The target is cystatin.

Target sequence: MSCGGLSEPKAATAETQQITQEIKSQLEEKESRKFDIFDAVSYKTQVVAGINYFIKIHVGNEEYFHVRVYQRLPHENKPVELTNYQSKKEKHEDLTYF

Starting antibody Fv, numbered sequentially along each chain: VH: QVQLVQSGAEVKKPGSSVKVSCKASGGIVSDYVISWVRQAPGQGLEWMGWIYQYFGVENYAQKFQGRVIITADESSNTAYMELNSLKSEDTAVYYCAKLEGLNEDDPGIPGKLVMGIWGQGTMVTVSS VL: DIVLTQTPLSLPVSLGDQASISCRSSQSLDDEDDLYTFHWYLQKPGQSPKLLIYKVSNRASGVPDRFSGSGSGTDFTLKISRVEAEDLGVYFCSQSDQNLRFTFGAGTKLELK

This is the structural model for those sequences.
């Protein structure tokens, strides 16, 4: 249950990993690098006209990204979109709004 | 056009529970954020919580945390609000409302949803 | 939680009067990330609330242009340039935050003198 801010943190699921893979190329383009490891660890959600996912992604070597991914309502048939991200995050650093 | 039709009035005793239904037509309830708001006689509006079933997320006002359960049933196209451990101060009209998008230019920005379509209300009276 | 304080709580008018309703927020709703939005609802006698003004100043569909909203920071105002009988009822200000948690003002009853 949310206590304010984003939702409570949740462990990544298969669905979260799928969303993470769908934005992998978008992050690779922005970072000008390829990721061999790209594992969703945890996430929070935020309800908009659709949903925002804030996802902690492990990319190996104790390196983490936090990403914001926007998913429109299902009937719109639009792909998920990487809308913002933060690099160089710590393993246990909390997901916050950005 | 989406419409929300709520269950009928209820009279309950203190300590019991009530489950109010909100049936959607003209759309699929699980695709919407369904919010619940109550209004005690002669008083203002009080947000209780909402569910967004498609994405499996929900949110509750702190005052009702632990006493309210909001659910949605896709097969009957109906959302529910259950309030437990009723007290006389829970006497109110309970409304469901569907959130509407406000701004198509930037739909990912937080707080861009508002309660645009409301059910007719369900009076719940808690008395001994 | 953000507290919204409406004034006045009761506003007696004659038809054709100009009316003004204020709403004050316990904290600023201005932010660079658009985290908070501010709205007005009207509940006519015997009816459910209906959205009137969204995002401070935008009229909902079907709302006549005699209604206008304004404000920023902590102070918001709803004005009716010429009150008509169909405008009578209770006006609520409301805000929502980044997680769609809502609060409402206590309401202002617009009623005939």
């Amino acid at each position: 249950m949310s206590c304010g801010g984003l939702s409570e943190p949740k462990a990544a699921t298969a669905e979260t990993q799928q969303i993470t893979q769908e934005i992998k190329s978008q992050l690779e383009e922005k970072e000008s690098r390829k990721f061999d490891i790209f594992d969703a660890v945890s996430y929070k959600t935020q309800v908009v006209a659709g949903i925002n996912y804030f996802i902690k992604i492990h990319v190996g070597n104790e390196e983490y990204f936090h990403v914001r991914v926007y998913q429109r309502l299902p009937h719109e048939n639009k792909p998920v979109e990487l809308t913002n991200y933060q690099s160089k995050k710590e393993k246990h650093e909390d997901l916050t709004y950005f | 056009q989406v419409q929300l039709v709520q269950s009928g009035a209820e009279v309950k005793k203190p300590g019991s529970s009530v489950k109010v239904s909100c049936k959607a037509s003209g759309g699929i309830v699980s695709d919407y954020v369904i919010s619940w708001v109550r209004q005690a006689p002669g008083q203002g509006l009080e947000w209780m919580g909402w569910i967004y079933q498609y994405f499996g997320v929900e949110n509750y006002a702190q005052k009702f945390q632990g006493r309210v359960i909001i659910t949605a049933d896709e097969s009957s196209n109906t959302a529910y609000m259950e309030l437990n451990s009723l007290k006389s101060e829970d006497t109110a009209v309970y409304y469901c409302a569907k959130l509407e998008g406000l701004n198509e230019d930037d739909p990912g920005i937080p707080g861009k949803l508002v309660m645009g379509i409301w059910g007719q209300g369900t009076m719940v009276t808690v008395s001994s | 939680d953000i507290v919204l304080t409406q004034t006045p709580l009761s506003l007696p008018v004659s038809l054709g009067d100009q009316a003004s309703i204020s709403c004050r927020s316990s904290q600023s709703l201005d932010d660079e990330d658009d985290l908070y939005t501010f709205h007005w609802y009207l509940q006519k006698p015997g009816q459910s609330p209906k959205l009137l003004i969204y995002k401070v100043s935008n009229r909902a569909s079907g709302v006549p242009d005699r209604f206008s909203g304004s404000g920023s920071g902590t102070d918001f105002t709803l004005k009716i340039s010429r009150v008509e009988a169909e405008d009578l009822g209770v006006y609520f200000c409301s805000q929502s935050d980044q997680n769609l948690r809502f609060t409402f003002g206590a309401g202002t009853k617009l009623e005939l003198k």

All structures and binding effects here come from computer modelling, not from measurement.

## Heavy 109, light 101

Q: Heavy I109 grazes target V48, and light R101 has no stable contact. What do heavy I109E and light R101P do?

A: Predicted affinity falls, and the starting design remains the running best. No reliable pose emerges, so contacts cannot explain the loss.

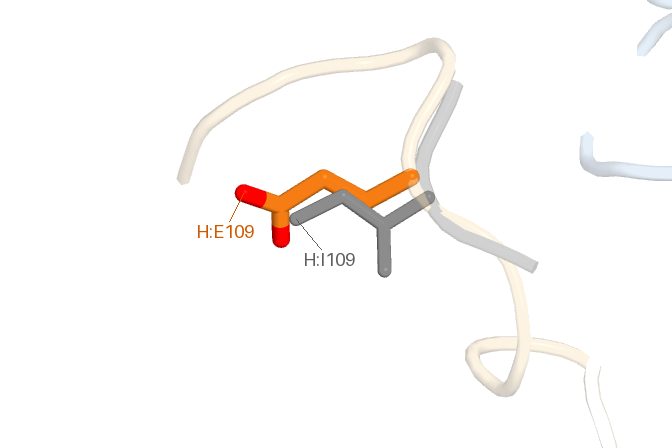
Heavy I109E has no target residue near enough to draw; close-ups show old side chains gray, new ones orange and target residues blue. Here and below, any dashes link polar atoms that lie close in one sampled model; the text counts only contacts that most of the models share.

## Heavy 31 and 104, light 100

Q: Heavy D31 skims target L73 and P74, heavy E104 has no steady partner, and light L100 rests on target V47. How do heavy D31Y/E104K and light L100S fare?

A: Predicted binding is improved, making this the running best. Heavy Y31 packs against target L73, P74 and H75, while heavy K104 stays unengaged and light S100 only brushes target V47. A ring probably suits the leucine and proline better than a charge, though no swap is tested alone.

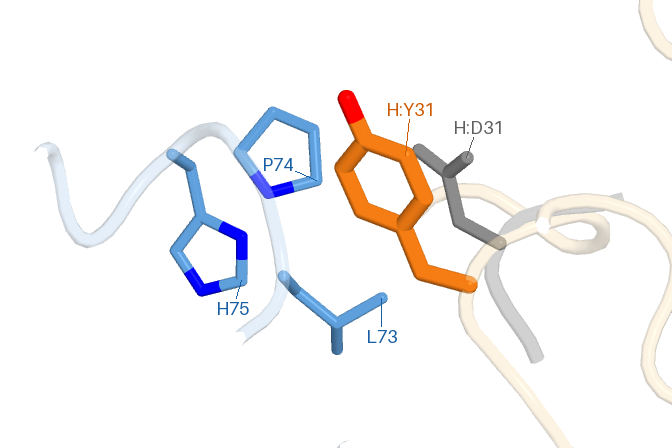
Heavy D31Y beside target L73, P74 and H75.

## Heavy 101, light 99

Q: Heavy G101 makes no lasting contact, while light N99 hydrogen-bonds to the target's V47 backbone. What follows from heavy G101I and light N99G?

A: Predicted affinity rises, and both swaps join the running best. Heavy I101 covers target V48 and A49, while light G99 merely grazes target Y97. The added hydrophobic burial may outweigh the lost hydrogen bond.

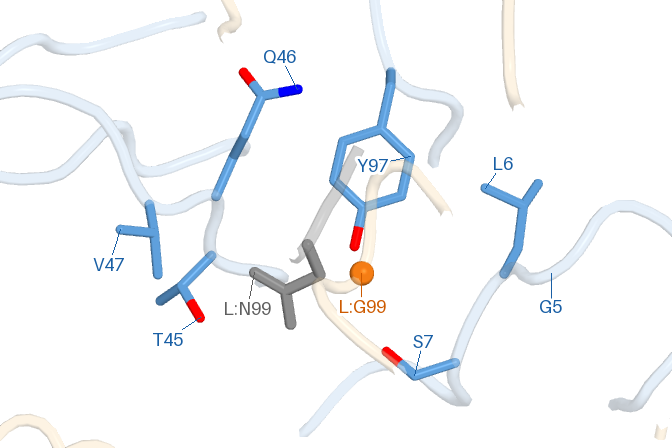
Light N99G near target G5, Q46, V47 and Y97.

## Heavy 52, light 35

Q: Heavy Y52 lies against target V47 and G50, hydrogen-bonding to the latter's backbone, and light L35 touches target G4. What about heavy Y52S and light L35H?

A: The pair is predicted to diminish binding sharply and is dropped. The pose becomes uncertain. Serine keeps a hydroxyl but probably lacks the reach and surface to replace tyrosine.

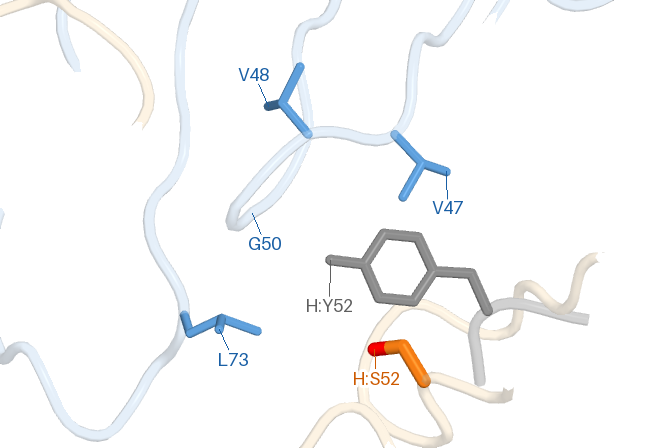
Heavy Y52S with target V47, V48, G50 and L73.

## Heavy 101, light 100

Q: Heavy I101 covers target V48 and A49, and light S100 brushes target V47. Where do heavy I101S and light S100I lead?

A: Predicted affinity decreases steeply, so the running best stays. Heavy S101 hardly reaches target A49, and light I100 gains no real packing. This supports the inference that heavy 101 needs nonpolar bulk.

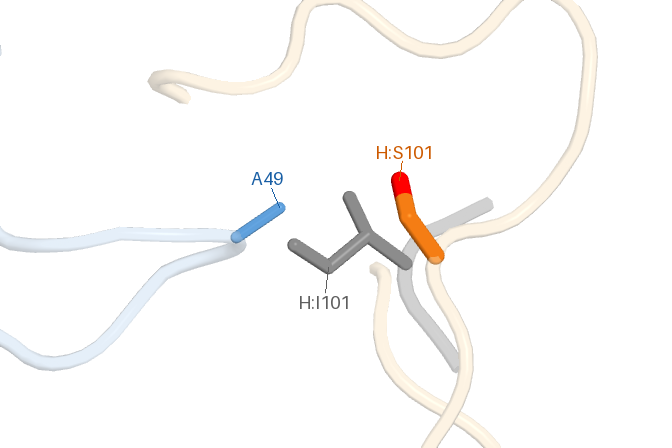
Heavy I101S near target A49, with the old binder laid onto the new pose.

## Heavy 33, light 99

Q: Heavy V33 contacts target V47, and light G99 grazes target Y97. What happens with heavy V33I and light G99E?

A: Predicted binding is reduced, and neither swap is kept. Heavy I33 still meets target V47, and light E99 skims target G5 and L6. Heavy G108 loses its backbone hydrogen bond to target N52, but another backbone bond forms, leaving the cause unclear.

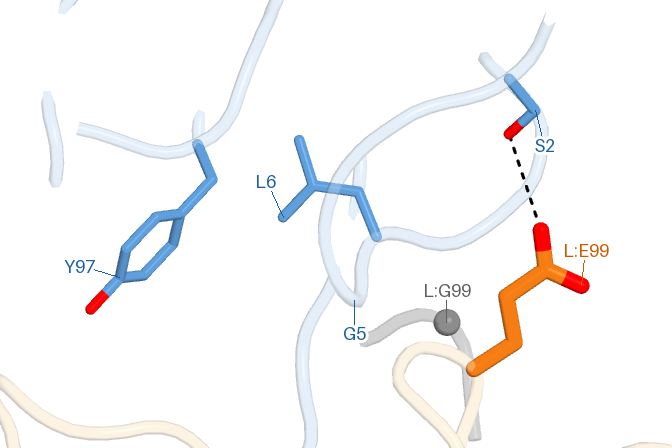
Light G99E among target S2, G5, L6 and Y97.

## Heavy 31, 52 and 107

Q: Heavy Y31 rests on target L73 and P74, heavy Y52 on target V47 and G50, and heavy P107 shares a backbone hydrogen bond with target A49. How does heavy Y31T/Y52T/P107M compare?

A: It is expected to reduce affinity greatly and is set aside. No dependable pose appears; removing two rings plausibly strips away too much packing.

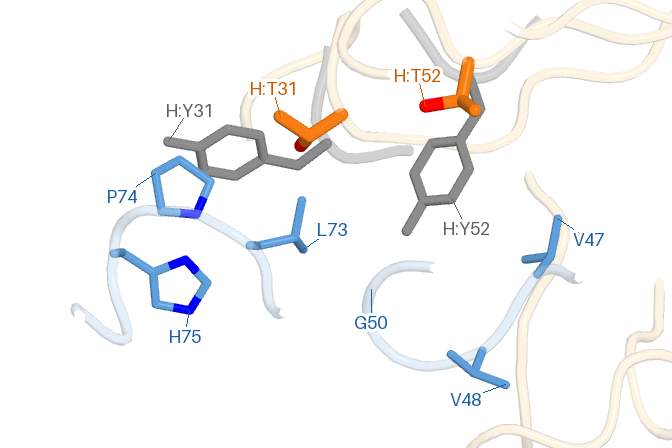
Heavy Y52T/Y31T, laid onto the earlier pose, near target V47, G50, L73 and P74.

## Heavy 31 and 55, light 100

Q: Heavy F55 spans target G50, I51, Q71 and L73. Heavy Y31 meets target L73 and P74, and light S100 brushes target V47. What do heavy Y31W/F55L and light S100G bring?

A: Predicted affinity falls a long way, leaving the running best in place. The model finds no convincing pose. Both heavy positions remain hydrophobic, so shape may matter too, though the light swap could contribute.

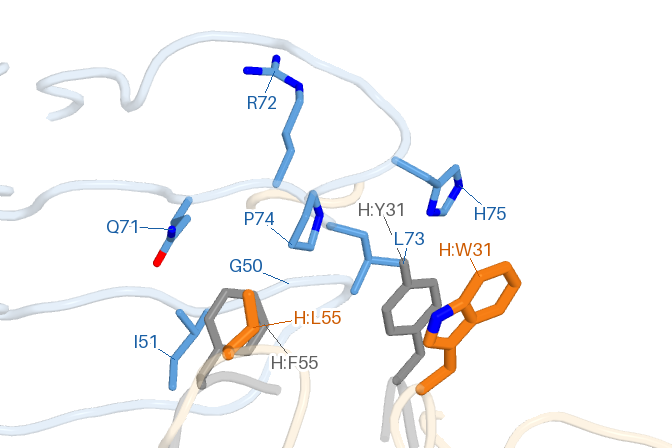
Heavy F55L/Y31W around target G50, I51, Q71, L73 and P74.

## Heavy 107, light 35

Q: Heavy P107 bonds backbone to backbone with target A49, and light L35 touches target G4. What comes of heavy P107F and light L35G?

A: Predicted affinity decreases, and the variant is discarded. Heavy F107 reaches target Y70, R72 and T83, and its backbone bonds to target N52 instead of A49. Light G35 has no stable contact. Replacing the rigid proline may rearrange the loop at a cost the new packing cannot repay.

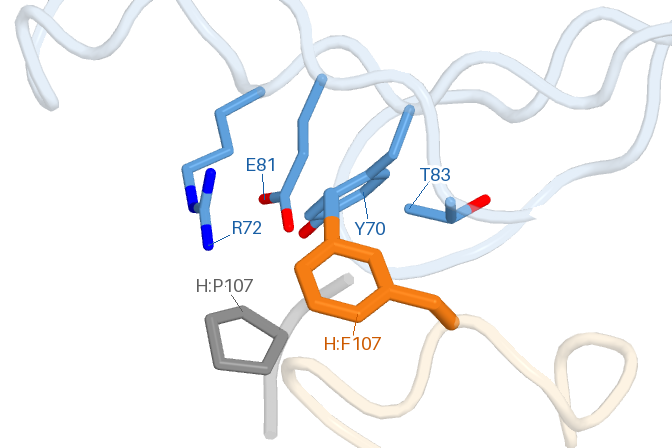
Heavy P107F with target Y70, R72, E81 and T83, the old binder laid onto the new pose.

## Heavy 108 and 113

Q: The backbone of heavy G108 hydrogen-bonds to target N52, and heavy L113 sits on target V47. What does heavy G108S/L113I do?

A: It is predicted to boost binding and becomes the running best. Both contacts survive, and heavy S108 and P107 now pack against target Y70. Light D97 and Q98 gain hydrogen bonds to the target backbone at G5 and V47, respectively. These conservative swaps may settle the loops, though their shares cannot be separated.

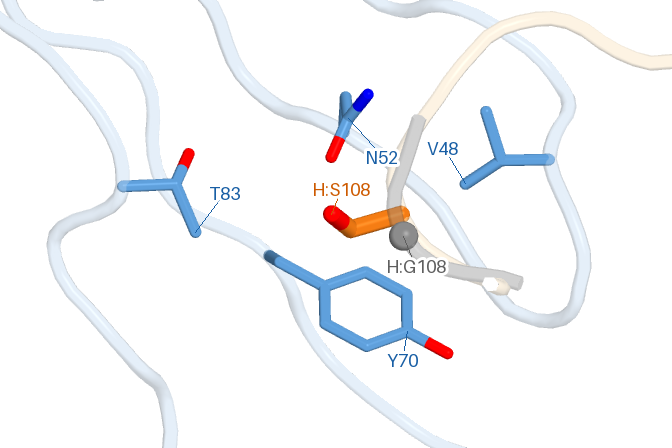
Heavy G108S beside target V48, N52, Y70 and T83.

## Heavy 52 and 108, light 101

Q: Heavy Y52 packs against target V47 and G50, bonding to the G50 backbone. Heavy S108 engages target N52 and Y70, and light R101 skims target S2. What about heavy Y52W/S108R and light R101P?

A: Predicted binding is greatly reduced, so none is kept. Heavy R108 adds a salt bridge with target E81, and light P101 grazes target M1 and S2. Heavy W52 adds target L73 but loses the hydrogen bond, suggesting that this position needs tyrosine's ring and hydroxyl together.

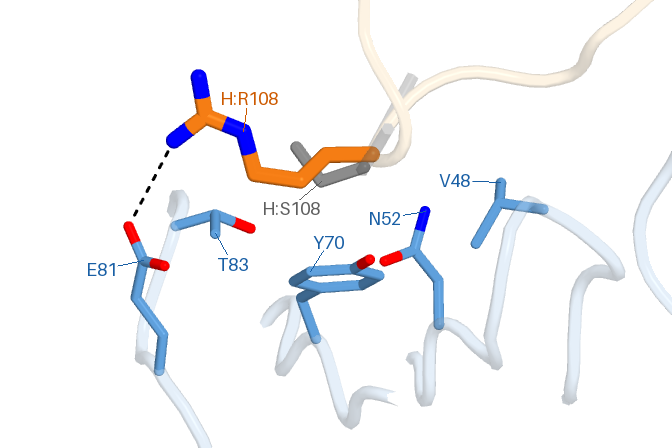
Heavy S108R with target N52, Y70 and E81.

## Heavy 57, light 97

Q: Heavy V57 lies on target T45 and I51, and light D97 bonds to the target's G5 backbone. How do heavy V57T and light D97Y fare?

A: Predicted affinity drops sharply, and the running best holds. Heavy T57 trades its packing for a hydrogen bond to target T45. Light Y97 lies along target G4 and G5, bonding to the G4 backbone. The new bonds perhaps fail to compensate for lost contacts and burial.

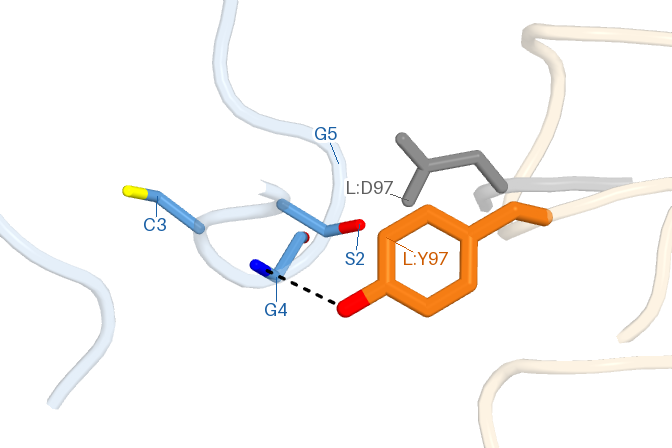
Light D97Y along target S2, C3, G4 and G5.

## Heavy 101 and 109

Q: Heavy I101 packs against target V48, which heavy I109 only grazes. What follows from heavy I101F/I109L?

A: This variant is expected to reduce affinity and is dropped. Heavy F101 spreads over target V47, V48 and A49, while heavy L109 stays marginal. Light D97 and Q98 lose their hydrogen bonds to the target backbone, so the larger ring may disturb the fit.

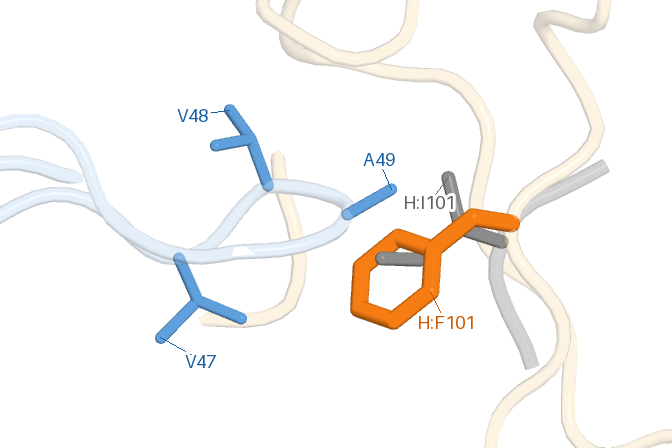
Heavy I101F against target V47, V48 and A49.

## Heavy 55, 57 and 109

Q: Heavy F55 spans target G50, I51, Q71 and L73, heavy V57 meets target T45 and I51, and heavy I109 grazes target V48. Where does heavy F55K/V57L/I109Y lead?

A: Predicted affinity decreases markedly, and the running best stands. With no trustworthy pose, one can only suspect that lysine's charge suits this largely nonpolar patch poorly.

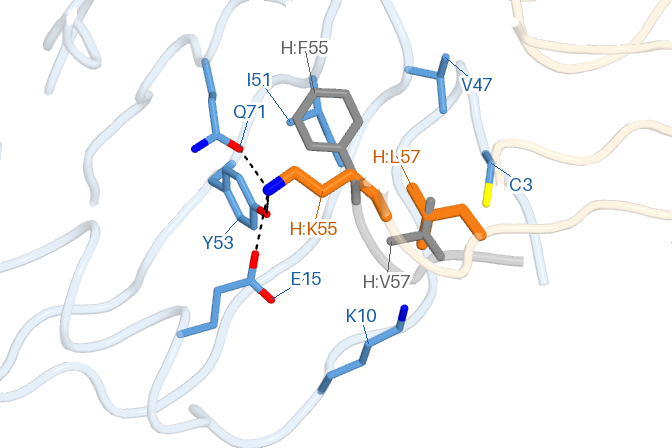
Heavy F55K/V57L near target V47, I51, Y53 and Q71.

## Heavy 54, light 97

Q: Heavy Y54 covers target L73 and P74, and light D97 bonds to the target's G5 backbone. What happens with heavy Y54E and light D97Q?

A: The swaps are predicted to diminish binding and are not retained. Heavy E54 keeps only target P74, and light Q97 just skims target G4 and G5. Losing either leucine contact or the hydrogen bond could be responsible.

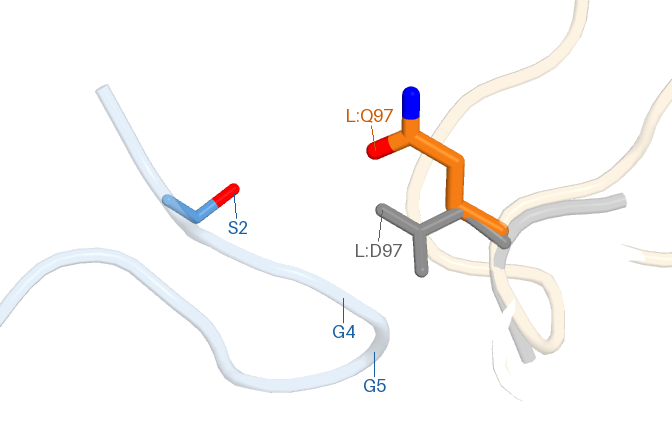
Light D97Q near target S2, G4 and G5.

## Heavy 50 and 54

Q: Heavy W50 rests on target V47, and heavy Y54 on target L73 and P74. How does heavy W50Y/Y54L compare?

A: Predicted binding is much reduced, so the running best remains. Heavy Y50 only brushes target T45 and V47, and heavy L54 misses target L73. Both side chains are probably too small to preserve the packing.

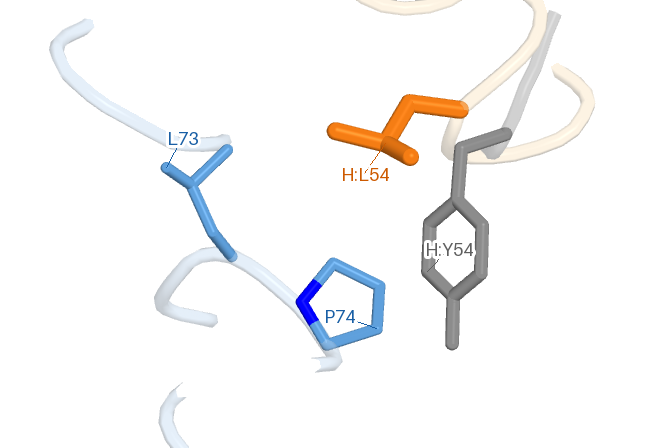
Heavy Y54L beside target L73 and P74.

## Heavy 31 and 107

Q: Heavy Y31 covers target L73 and P74, while heavy P107 bonds to target A49 and touches target Y70. What does heavy Y31K/P107V do?

A: Predicted affinity falls steeply, and both swaps are discarded. Heavy V107 keeps its contacts and adds a backbone bond to target Y70. However, heavy K31 has no steady partner, and heavy Y52 lets go of target G50. Weakened aromatic packing is a likely cause.

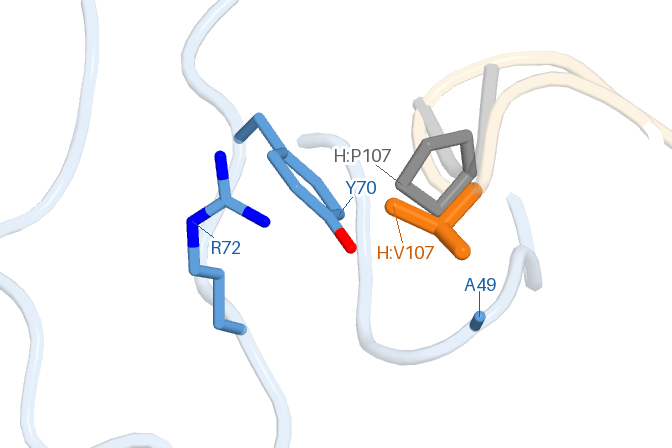
Heavy P107V with target A49, Y70 and R72.

## What the predictions favor

The overall best carries heavy D31Y/G101I/E104K/G108S/L113I and light N99G/L100S. Its interface is modelled with confidence, and its predicted affinity is far above the start's.

Final sequence: VH: QVQLVQSGAEVKKPGSSVKVSCKASGGIVSYYVISWVRQAPGQGLEWMGWIYQYFGVENYAQKFQGRVIITADESSNTAYMELNSLKSEDTAVYYCAKLEILNKDDPSIPGKIVMGIWGQGTMVTVSS VL: DIVLTQTPLSLPVSLGDQASISCRSSQSLDDEDDLYTFHWYLQKPGQSPKLLIYKVSNRASGVPDRFSGSGSGTDFTLKISRVEAEDLGVYFCSQSDQGSRFTFGAGTKLELK

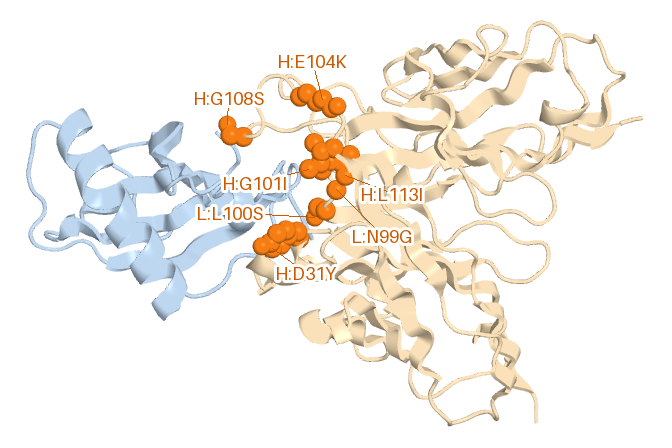
The final complex, with target pale blue, binder pale orange and side chains changed from the start as orange spheres.

The predictions favor nonpolar cover for the target's V47 to I51 stretch: heavy W50, Y52 and F55 supply rings, and heavy V57, I101 and I113 supply branched side chains. Heavy Y52 also bonds to the target's G50 backbone. Target L73 and P74 suit tyrosines at heavy 31 and 54.

Compact heavy P107 and S108 pack against target Y70, their backbones bonding to target A49 and N52, respectively. Light D97 and Q98 offer polar partners to the target backbone at G5 and V47, while heavy P110 and light D33 and L35 meet target Y97.

Since swaps always come in groups, single-position preferences remain inferences. The predictions argue against shrinking, enlarging or charging the aromatic residues, making heavy 57 or 101 polar, and replacing heavy P107, even when new contacts appear.